# Antibody variants against a mycobacterial acyl carrier protein

On this acyl carrier protein from Mycobacteriaceae, the antibody Fv covered a largely helical, nonpolar surface bordered by acidic side chains.

Target sequence: MKPSTPEAVSAALTEILRDDMNVDVRRVTPESRLIDDVGLDSVAFAVGMVAIEDKLGVALSEEDLLSCDTVGDLEAAILIKVPAAQANS

Starting Fv: VH: QVQLVQSGAEVKKPGSSVKVSCKASGYTSTAPLMSWVRQAPGQGLEYLGIILPFIGLANYNEKFKGRVTITADKSTSTAYMELSSLRSEDTAVYYCARSELPGARHVTSLDVWGQGTMVTVSS VL: DVVMTQSPLSLPVTLGQPASISCRSSQSVEKYGPDTNLYWFQQRPGQSPRRLIYKASDRASGVPDRFSGSGSGTDFTLKISRVEAEDVGVYYCMQARGSWITFGQGTKLEIK

The two are predicted to dock like this:
């Protein structure tokens, strides 16, 4: 159910951006900046945090999120937090 | 229970700035949104902006962009709204209000309000 | 730029009679899943606003069942089945689209 490979995490995050946050994902790349390029506002960011926990099983800390500038940074932060049992299966 | 307690009334001269504080007490959710709304005497409610205190991300009503700054201090559970270049038209009661996240099982917006802070701008 | 238009702006009502307040948005109000981001607030004289209705139709905690909300898309209504003296105040509708929040102009309810 919850994705644990880089490809599965990337796909799940794309769905969250598209479906929960109403982002046009056609132009989104790992280099896209969350605020400046994707255009996440306060509400969208908060919705994304909740969706990531619900659908990916990952609760990102303030420290994690403050180190994220791009979509790729966010994917990496998620992958670090994915439970080891899921990552190995 | 959650309460929002705001700083006291202010009397300001045109051209100055005002900074209003809003301290949350009691239980809060993990990622509440804090909004600022004002009401001029005899007038309706006017939205100023919102902040996600967890990461300090703020967004503003375009009408006030450049004059309003919203910040938060998580260590004291306090949000701040600063309005610069004050004019007589900025005379109003300024409210803070909490908004919960949509994904927290129910849609909420502005479910808890502060008591309001009267800001009077006069020559 | 979502504009919320309330009518009437002034609503004198006889105690015990029903009241109805209309709110029309310039654009369809945003949904999260099935839930419409439309709210109603009450502001009694000298008080902070309080939330009455969320999701267009759900009563907030502690709100009497004589208050009801309805509508979808661009047209919304707040009804009070039997107005009481404590209902005097100004009523506002509100929509939220991401971080863009807009209020209606308010409807002042008075006992005549």
């Amino acid at each position: 159910m919850k994705p644990s490979t880089p490809e599965a995490v990337s796909a799940a995050l794309t769905e969250i951006l598209r479906d929960d946050m109403n982002v046009d994902v056609r132009r989104v790349t790992p280099e896209s900046r969350l605020i400046d390029d994707v255009g996440l506002d306060s509400v969208a960011f908060a919705v994304g945090m909740v969706a990531i926990e619900d659908k990916l099983g990952v609760a990102l800390s303030e420290e994690d999120l403050l180190s994220c500038d791009t979509v790729g940074d966010l994917e990496a932060a998620i992958l670090i937090k994915v439970p080891a049992a899921q990552a190995n299966s | 229970q959650v309460q929002l307690v705001q700083s006291g009334a202010e009397v300001k001269k045109p051209g100055s700035s005002v900074k209003v504080s809003c301290k949350a007490s009691g239980y809060t959710s993990t990622a509440p949104l804090m909004s600022w709304v004002r009401q001029a005497p005899g007038q309706g409610l006017e939205y100023l902006g919102i902040i996600l205190p967890f990461i300090g991300l703020a967004n503003y009503n375009e009408k006030f962009k450049g004059r309003v700054t919203i910040t938060a201090d998580k260590s004291t559970s306090t949000a701040y709204m600063e309005l610069s270049s004050l004019r007589s038209e900025d005379t109003a009661v300024y409210y803070c209000a909490r908004s919960e996240l949509p994904g927290a099982r129910h849609v909420t917006s502005l479910d808890v309000w502060g008591q309001g802070t009267m800001v009077t701008v006069s020559s | 730029d979502v504009v919320m238009t309330q009518s009437p702006l002034s609503l004198p009502v006889t105690l015990g009679q029903p009241a109805s307040i209309s709110c029309r948005s310039s654009q369809s109000v945003e949904k999260y899943g099935p839930d419409t981001n439309l709210y109603w607030f009450q502001q009694r004289p000298g008080q902070s606003p309080r939330r009455l209705i969320y999701k267009a139709s759900d009563r907030a905690s502690g709100v009497p069942d004589r208050f009801s909300g309805s509508g979808s898309g661009t047209d919304f209504t707040l009804k009070i089945s039997r107005v009481e003296a404590e209902d005097v105040g100004v009523y506002y509708c509100m929509q939220a689209r991401g971080s863009w929040i807009t209020f209606g102009q308010g409807t002042k309810l008075e006992i005549k």

All structures and outcomes here came from model predictions, not experiments. HC and LC mark the antibody's heavy and light chains, each numbered sequentially.

Initially, HC L33, L52, F54, I55, L57 and L101 covered a patch including target V43, F45, A46, M49, V50, L65 and L66. Each candidate was made from, and compared with, the best design so far, called the template.

## HC A31→V + HC P102→E + HC R105→H

These edits were predicted to improve binding. In CDR-H1, valine packed against target M49, which alanine had only grazed. In CDR-H3, histidine hydrogen-bonded to target D20, whereas arginine had lacked a steady partner. HC position 102 had none before or after. Either new contact may have helped, and all three edits entered the template.

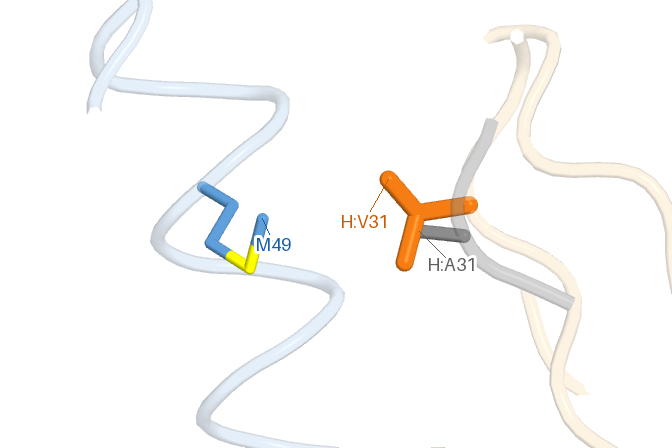
HC A31→V beside target M49, with the old side chain gray, the new one orange and the target blue. Each close-up shows one of several predicted models, with close polar atoms joined by dashes; some don't hold up in repeat predictions, and the text doesn't count them.

## HC F54→L + HC V107→T + HC T108→F

This candidate ranked far lower and could not be placed reliably. HC F54 had contacted target M49, S61, E62 and L65, while HC V107 and T108 had met target V47 and V43, respectively. Losing the broad aromatic ring was one possible cause.

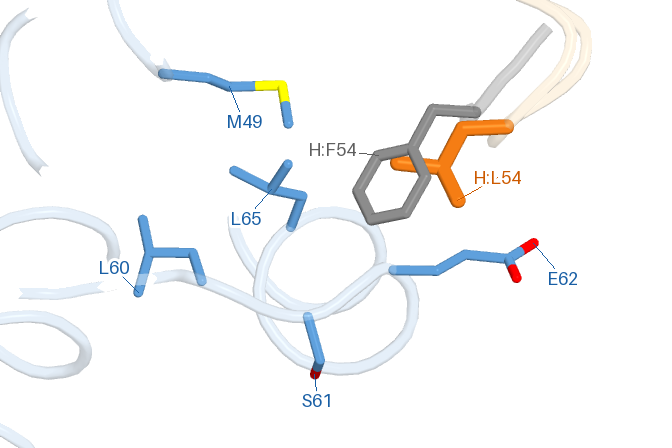
HC F54→L, overlaid on the template's pose near target M49, E62 and L65.

## HC L33→V + HC L57→R + LC G98→I

Predicted affinity was much lower, with no dependable binding geometry. The edits shortened HC L33 over target S42, V43 and A46, put a charge where HC L57 had met target F45, and added bulk near target D41 and V43. Any of these could have spoiled the fit.

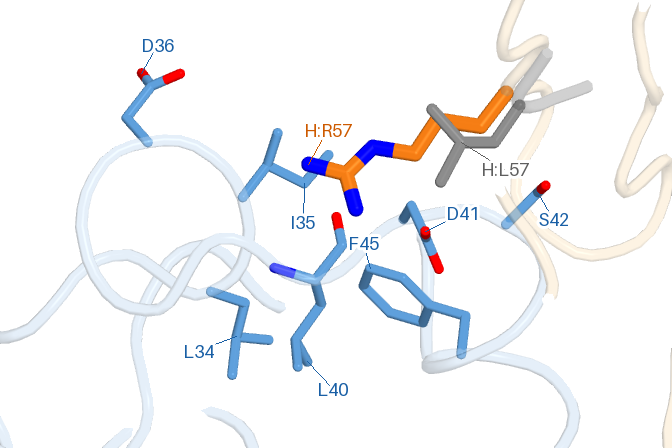
HC L57→R, overlaid on the template's pose near target S42 and F45.

## HC L33→I + HC L57→Y + HC L101→V

This combination was predicted to destabilize the complex greatly. The three leucines had lined the target helix from S42 to V50. The replacements changed branching or bulk there, but the pose was too uncertain to show which mattered.

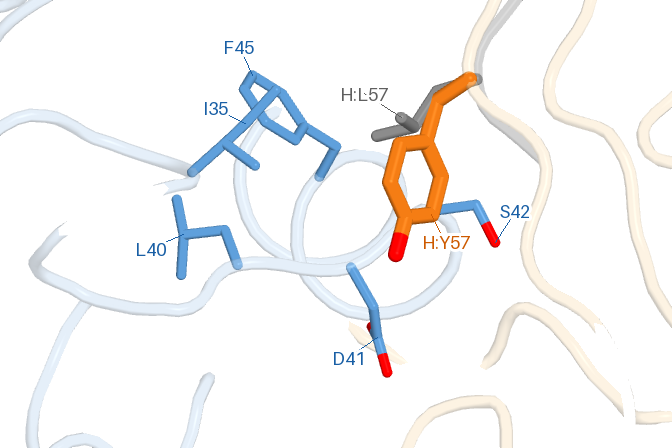
HC L57→Y, overlaid on the template's pose near target I35, S42 and F45.

## HC V31→L + HC L101→F + HC A104→D

The candidate ranked far below the template, with its placement unresolved. HC V31 had rested on target M49, and HC L101 on target A46 and V50, while HC A104 had no steady contact. The larger side chains may have crowded the helix.

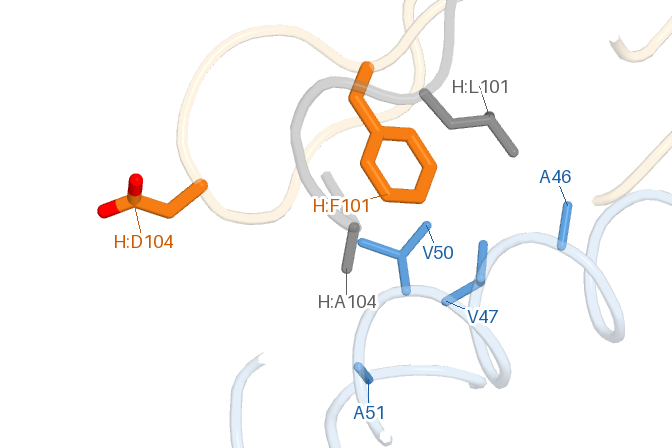
HC L101→F + HC A104→D, overlaid on the template's pose near target A46, V47 and V50.

## HC I55→L + HC A58→P + HC A104→P

Together, these edits were predicted to impair binding. Leucine kept isoleucine's contact with target F45 but lost target L65 and L66, and HC L52 and L101 both lost target A46. HC position 58 remained without a steady partner. HC P104 gained packing on target V50, apparently too little to compensate.

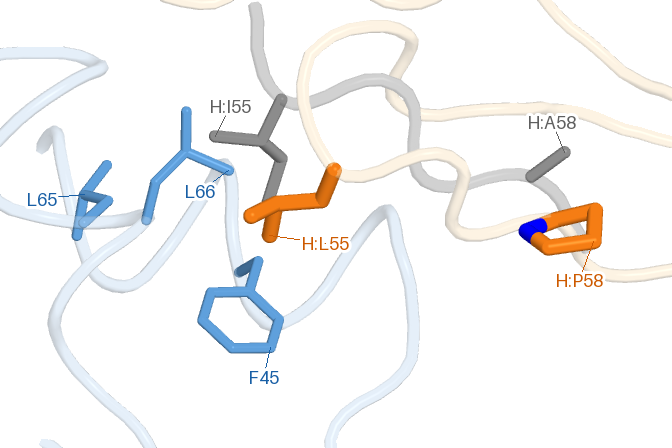
HC I55→L + HC A58→P with target F45, L65 and L66.

## HC L33→H + HC L57→V + LC Y32→R

Predicted affinity was far lower, and no trustworthy pose emerged. Arginine might seem suited to target D20, where LC Y32 had packed. Any benefit was perhaps outweighed by a polar ring near target V43 and A46, or a shorter reach toward target F45.

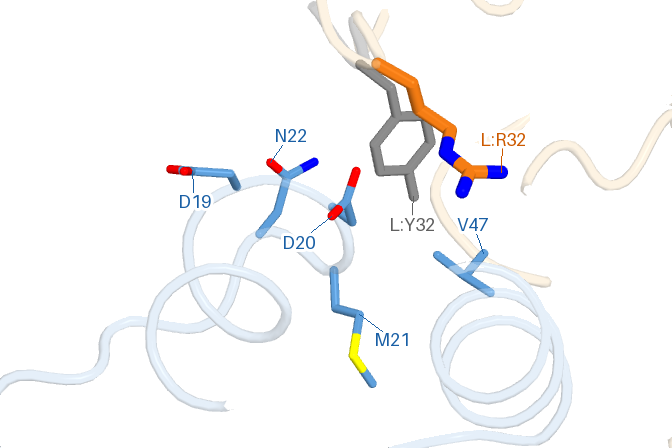
LC Y32→R, overlaid on the template's pose near target D20, M21 and N22.

## HC L101→V

Alone, this edit was predicted to stabilize the complex, and it joined the template. Valine kept leucine's contacts with target A46 and V50 and added V47, while HC V31 gained target A46. The compact side chain probably let the loops settle against the helix. The earlier loss with this edit therefore pointed to HC L33→I, HC L57→Y or the combination.

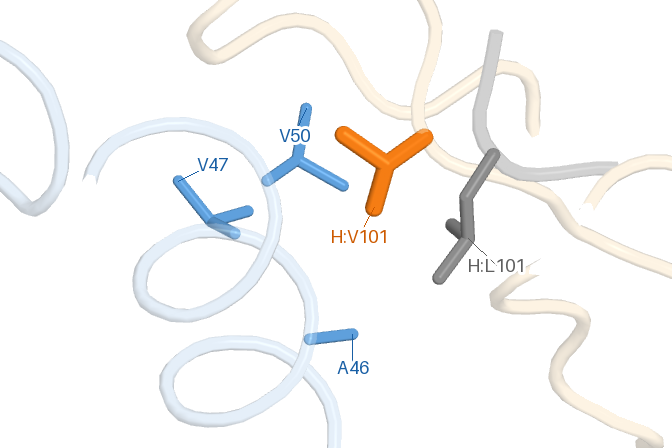
HC L101→V with target A46, V47 and V50.

## HC F54→N

Asparagine ranked far lower. It retained target M49 but lost S61, E62 and L65, while HC L57 picked up target I35. A small polar amide apparently could not replace the ring that had bridged two helices.

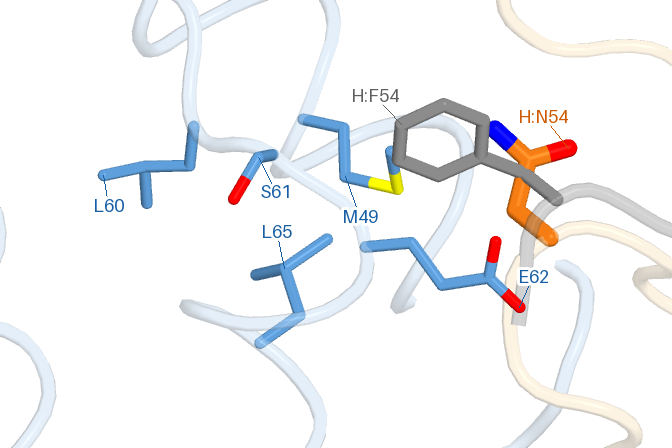
HC F54→N with target M49, S61, E62 and L65.

## HC V31→A + HC L57→I + HC H105→N

These edits were predicted to impair binding severely. Alanine lost valine's packing on target A46, M49 and V50, and asparagine lost the hydrogen bond to target D20. HC position 57 moved from target S42 and F45 to D64 and A77, suggesting that the antibody had shifted to another surface.

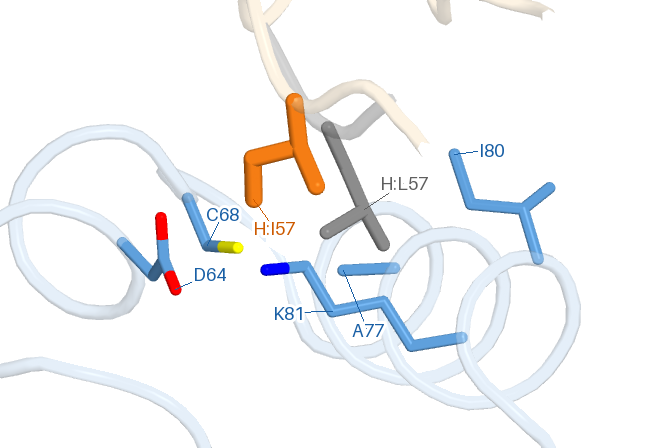
HC L57→I near target D64 and A77, with the template overlaid on the new pose.

## HC I50→Y

With tyrosine here, predicted affinity was much lower. Isoleucine had only brushed target S42 and V43, but light contact need not mean spare room. The ring may have been too bulky, though no reliable pose was available to confirm this.

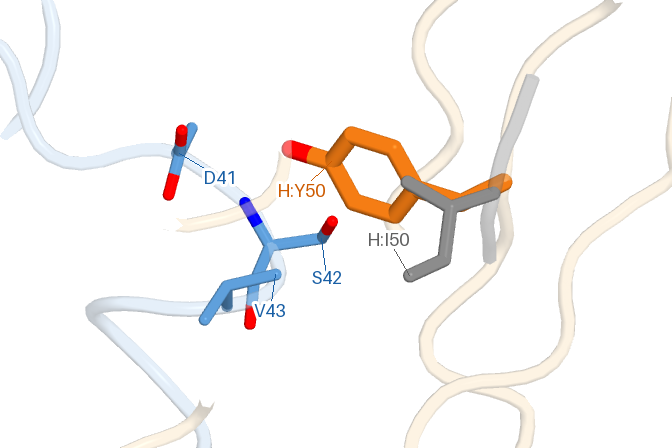
HC I50→Y, overlaid on the template's pose near target D41, S42 and V43.

## LC Y32→P

This candidate ranked about level with the template and was not carried forward. Tyrosine had lain against target D20, M21 and N22. Proline merely skimmed N22, and LC K31 lost its backbone hydrogen bond to that residue. The contacts did not explain why these losses cost so little.

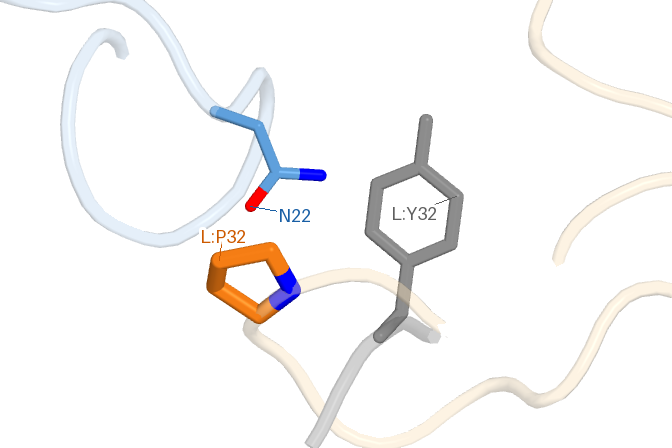
LC Y32→P near target N22, with the template overlaid on the new pose.

## HC I55→K

Lysine was predicted to destabilize the complex sharply. It held target F45 but lost L65 and L66. Nearby, HC F54 traded target S61 for L66, HC L52 lost target A46, and HC L57 gained target I35. A flexible, charged chain probably suited this nonpolar patch poorly.

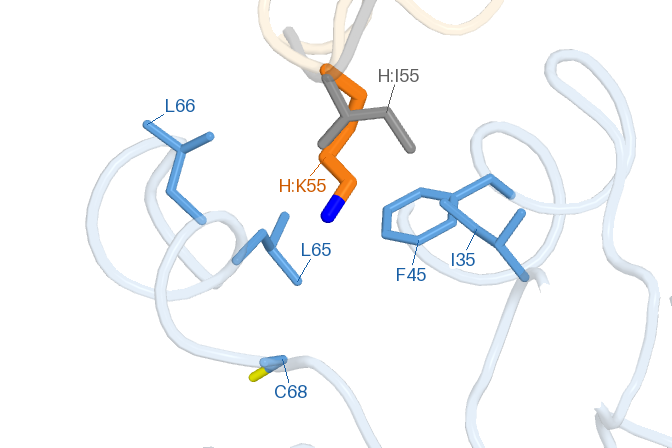
HC I55→K near target F45, L65 and L66, with the template overlaid on the new pose.

## HC I55→R

Arginine ranked far lower and left the binding mode uncertain. As with lysine, burying a charge against target F45, L65 and L66 was probably costly, even on an acidic protein.

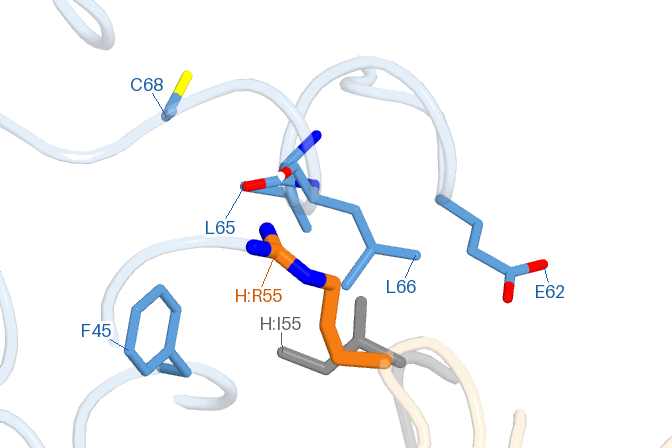
HC I55→R, overlaid on the template's pose near target F45, L65 and L66.

## HC L33→G

Predicted affinity was far lower with glycine, and no convincing pose remained. Removing the side chain that had covered target S42, V43 and A46 likely left a gap and may have loosened CDR-H1.

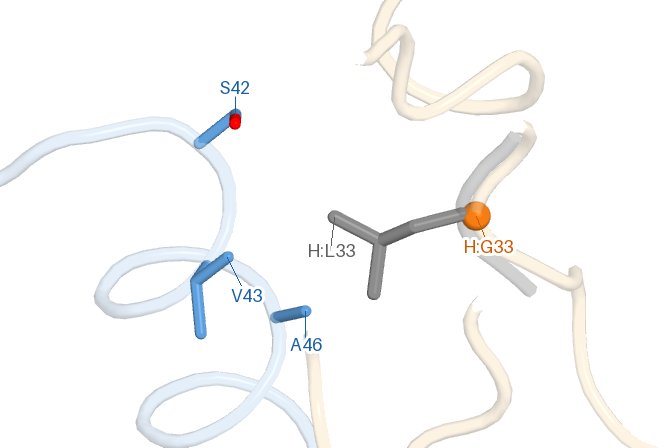
HC L33→G, overlaid on the template's pose near target S42, V43 and A46.

## The final design and the target's preferences

The best design carried HC A31→V + HC L101→V + HC P102→E + HC R105→H. It ranked far higher than the start, and its interface was predicted with confidence.

Final Fv: VH: QVQLVQSGAEVKKPGSSVKVSCKASGYTSTVPLMSWVRQAPGQGLEYLGIILPFIGLANYNEKFKGRVTITADKSTSTAYMELSSLRSEDTAVYYCARSEVEGAHHVTSLDVWGQGTMVTVSS VL: DVVMTQSPLSLPVTLGQPASISCRSSQSVEKYGPDTNLYWFQQRPGQSPRRLIYKASDRASGVPDRFSGSGSGTDFTLKISRVEAEDVGVYYCMQARGSWITFGQGTKLEIK

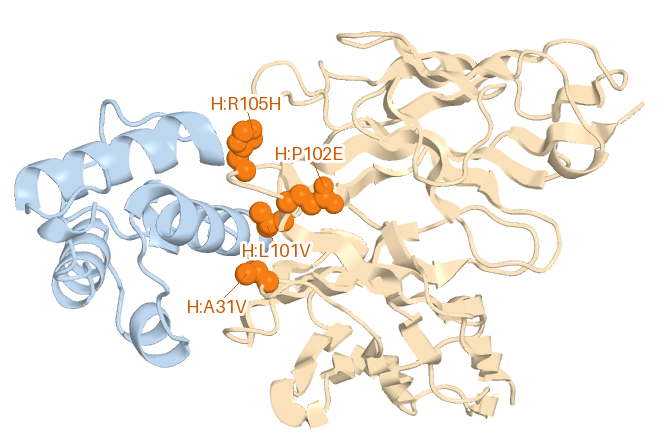
The final complex, with the target pale blue, the antibody pale orange and the side chains changed from the start as orange spheres.

The predictions favored a closely fitted nonpolar core: aromatic HC F54 between target M49 and L65, branched HC I55 on target F45, L65 and L66, and leucines at HC 33, 52 and 57 along target S42 to A46. Compact valines at HC 31 and 101 suited the surface around target A46 and V50, although only the latter's benefit was isolated.

Polar contacts lined the rim. HC N59 hydrogen-bonded to target S42, LC S99 to target D41 and HC H105 to target D20, while HC K74 formed a salt bridge with target E62. None was tested alone.

The predictions tolerated proline in place of LC Y32, but disfavored positive charge at HC 55, a small polar residue at HC 54, a bulky ring at HC 50 and loss of the side chain at HC 33.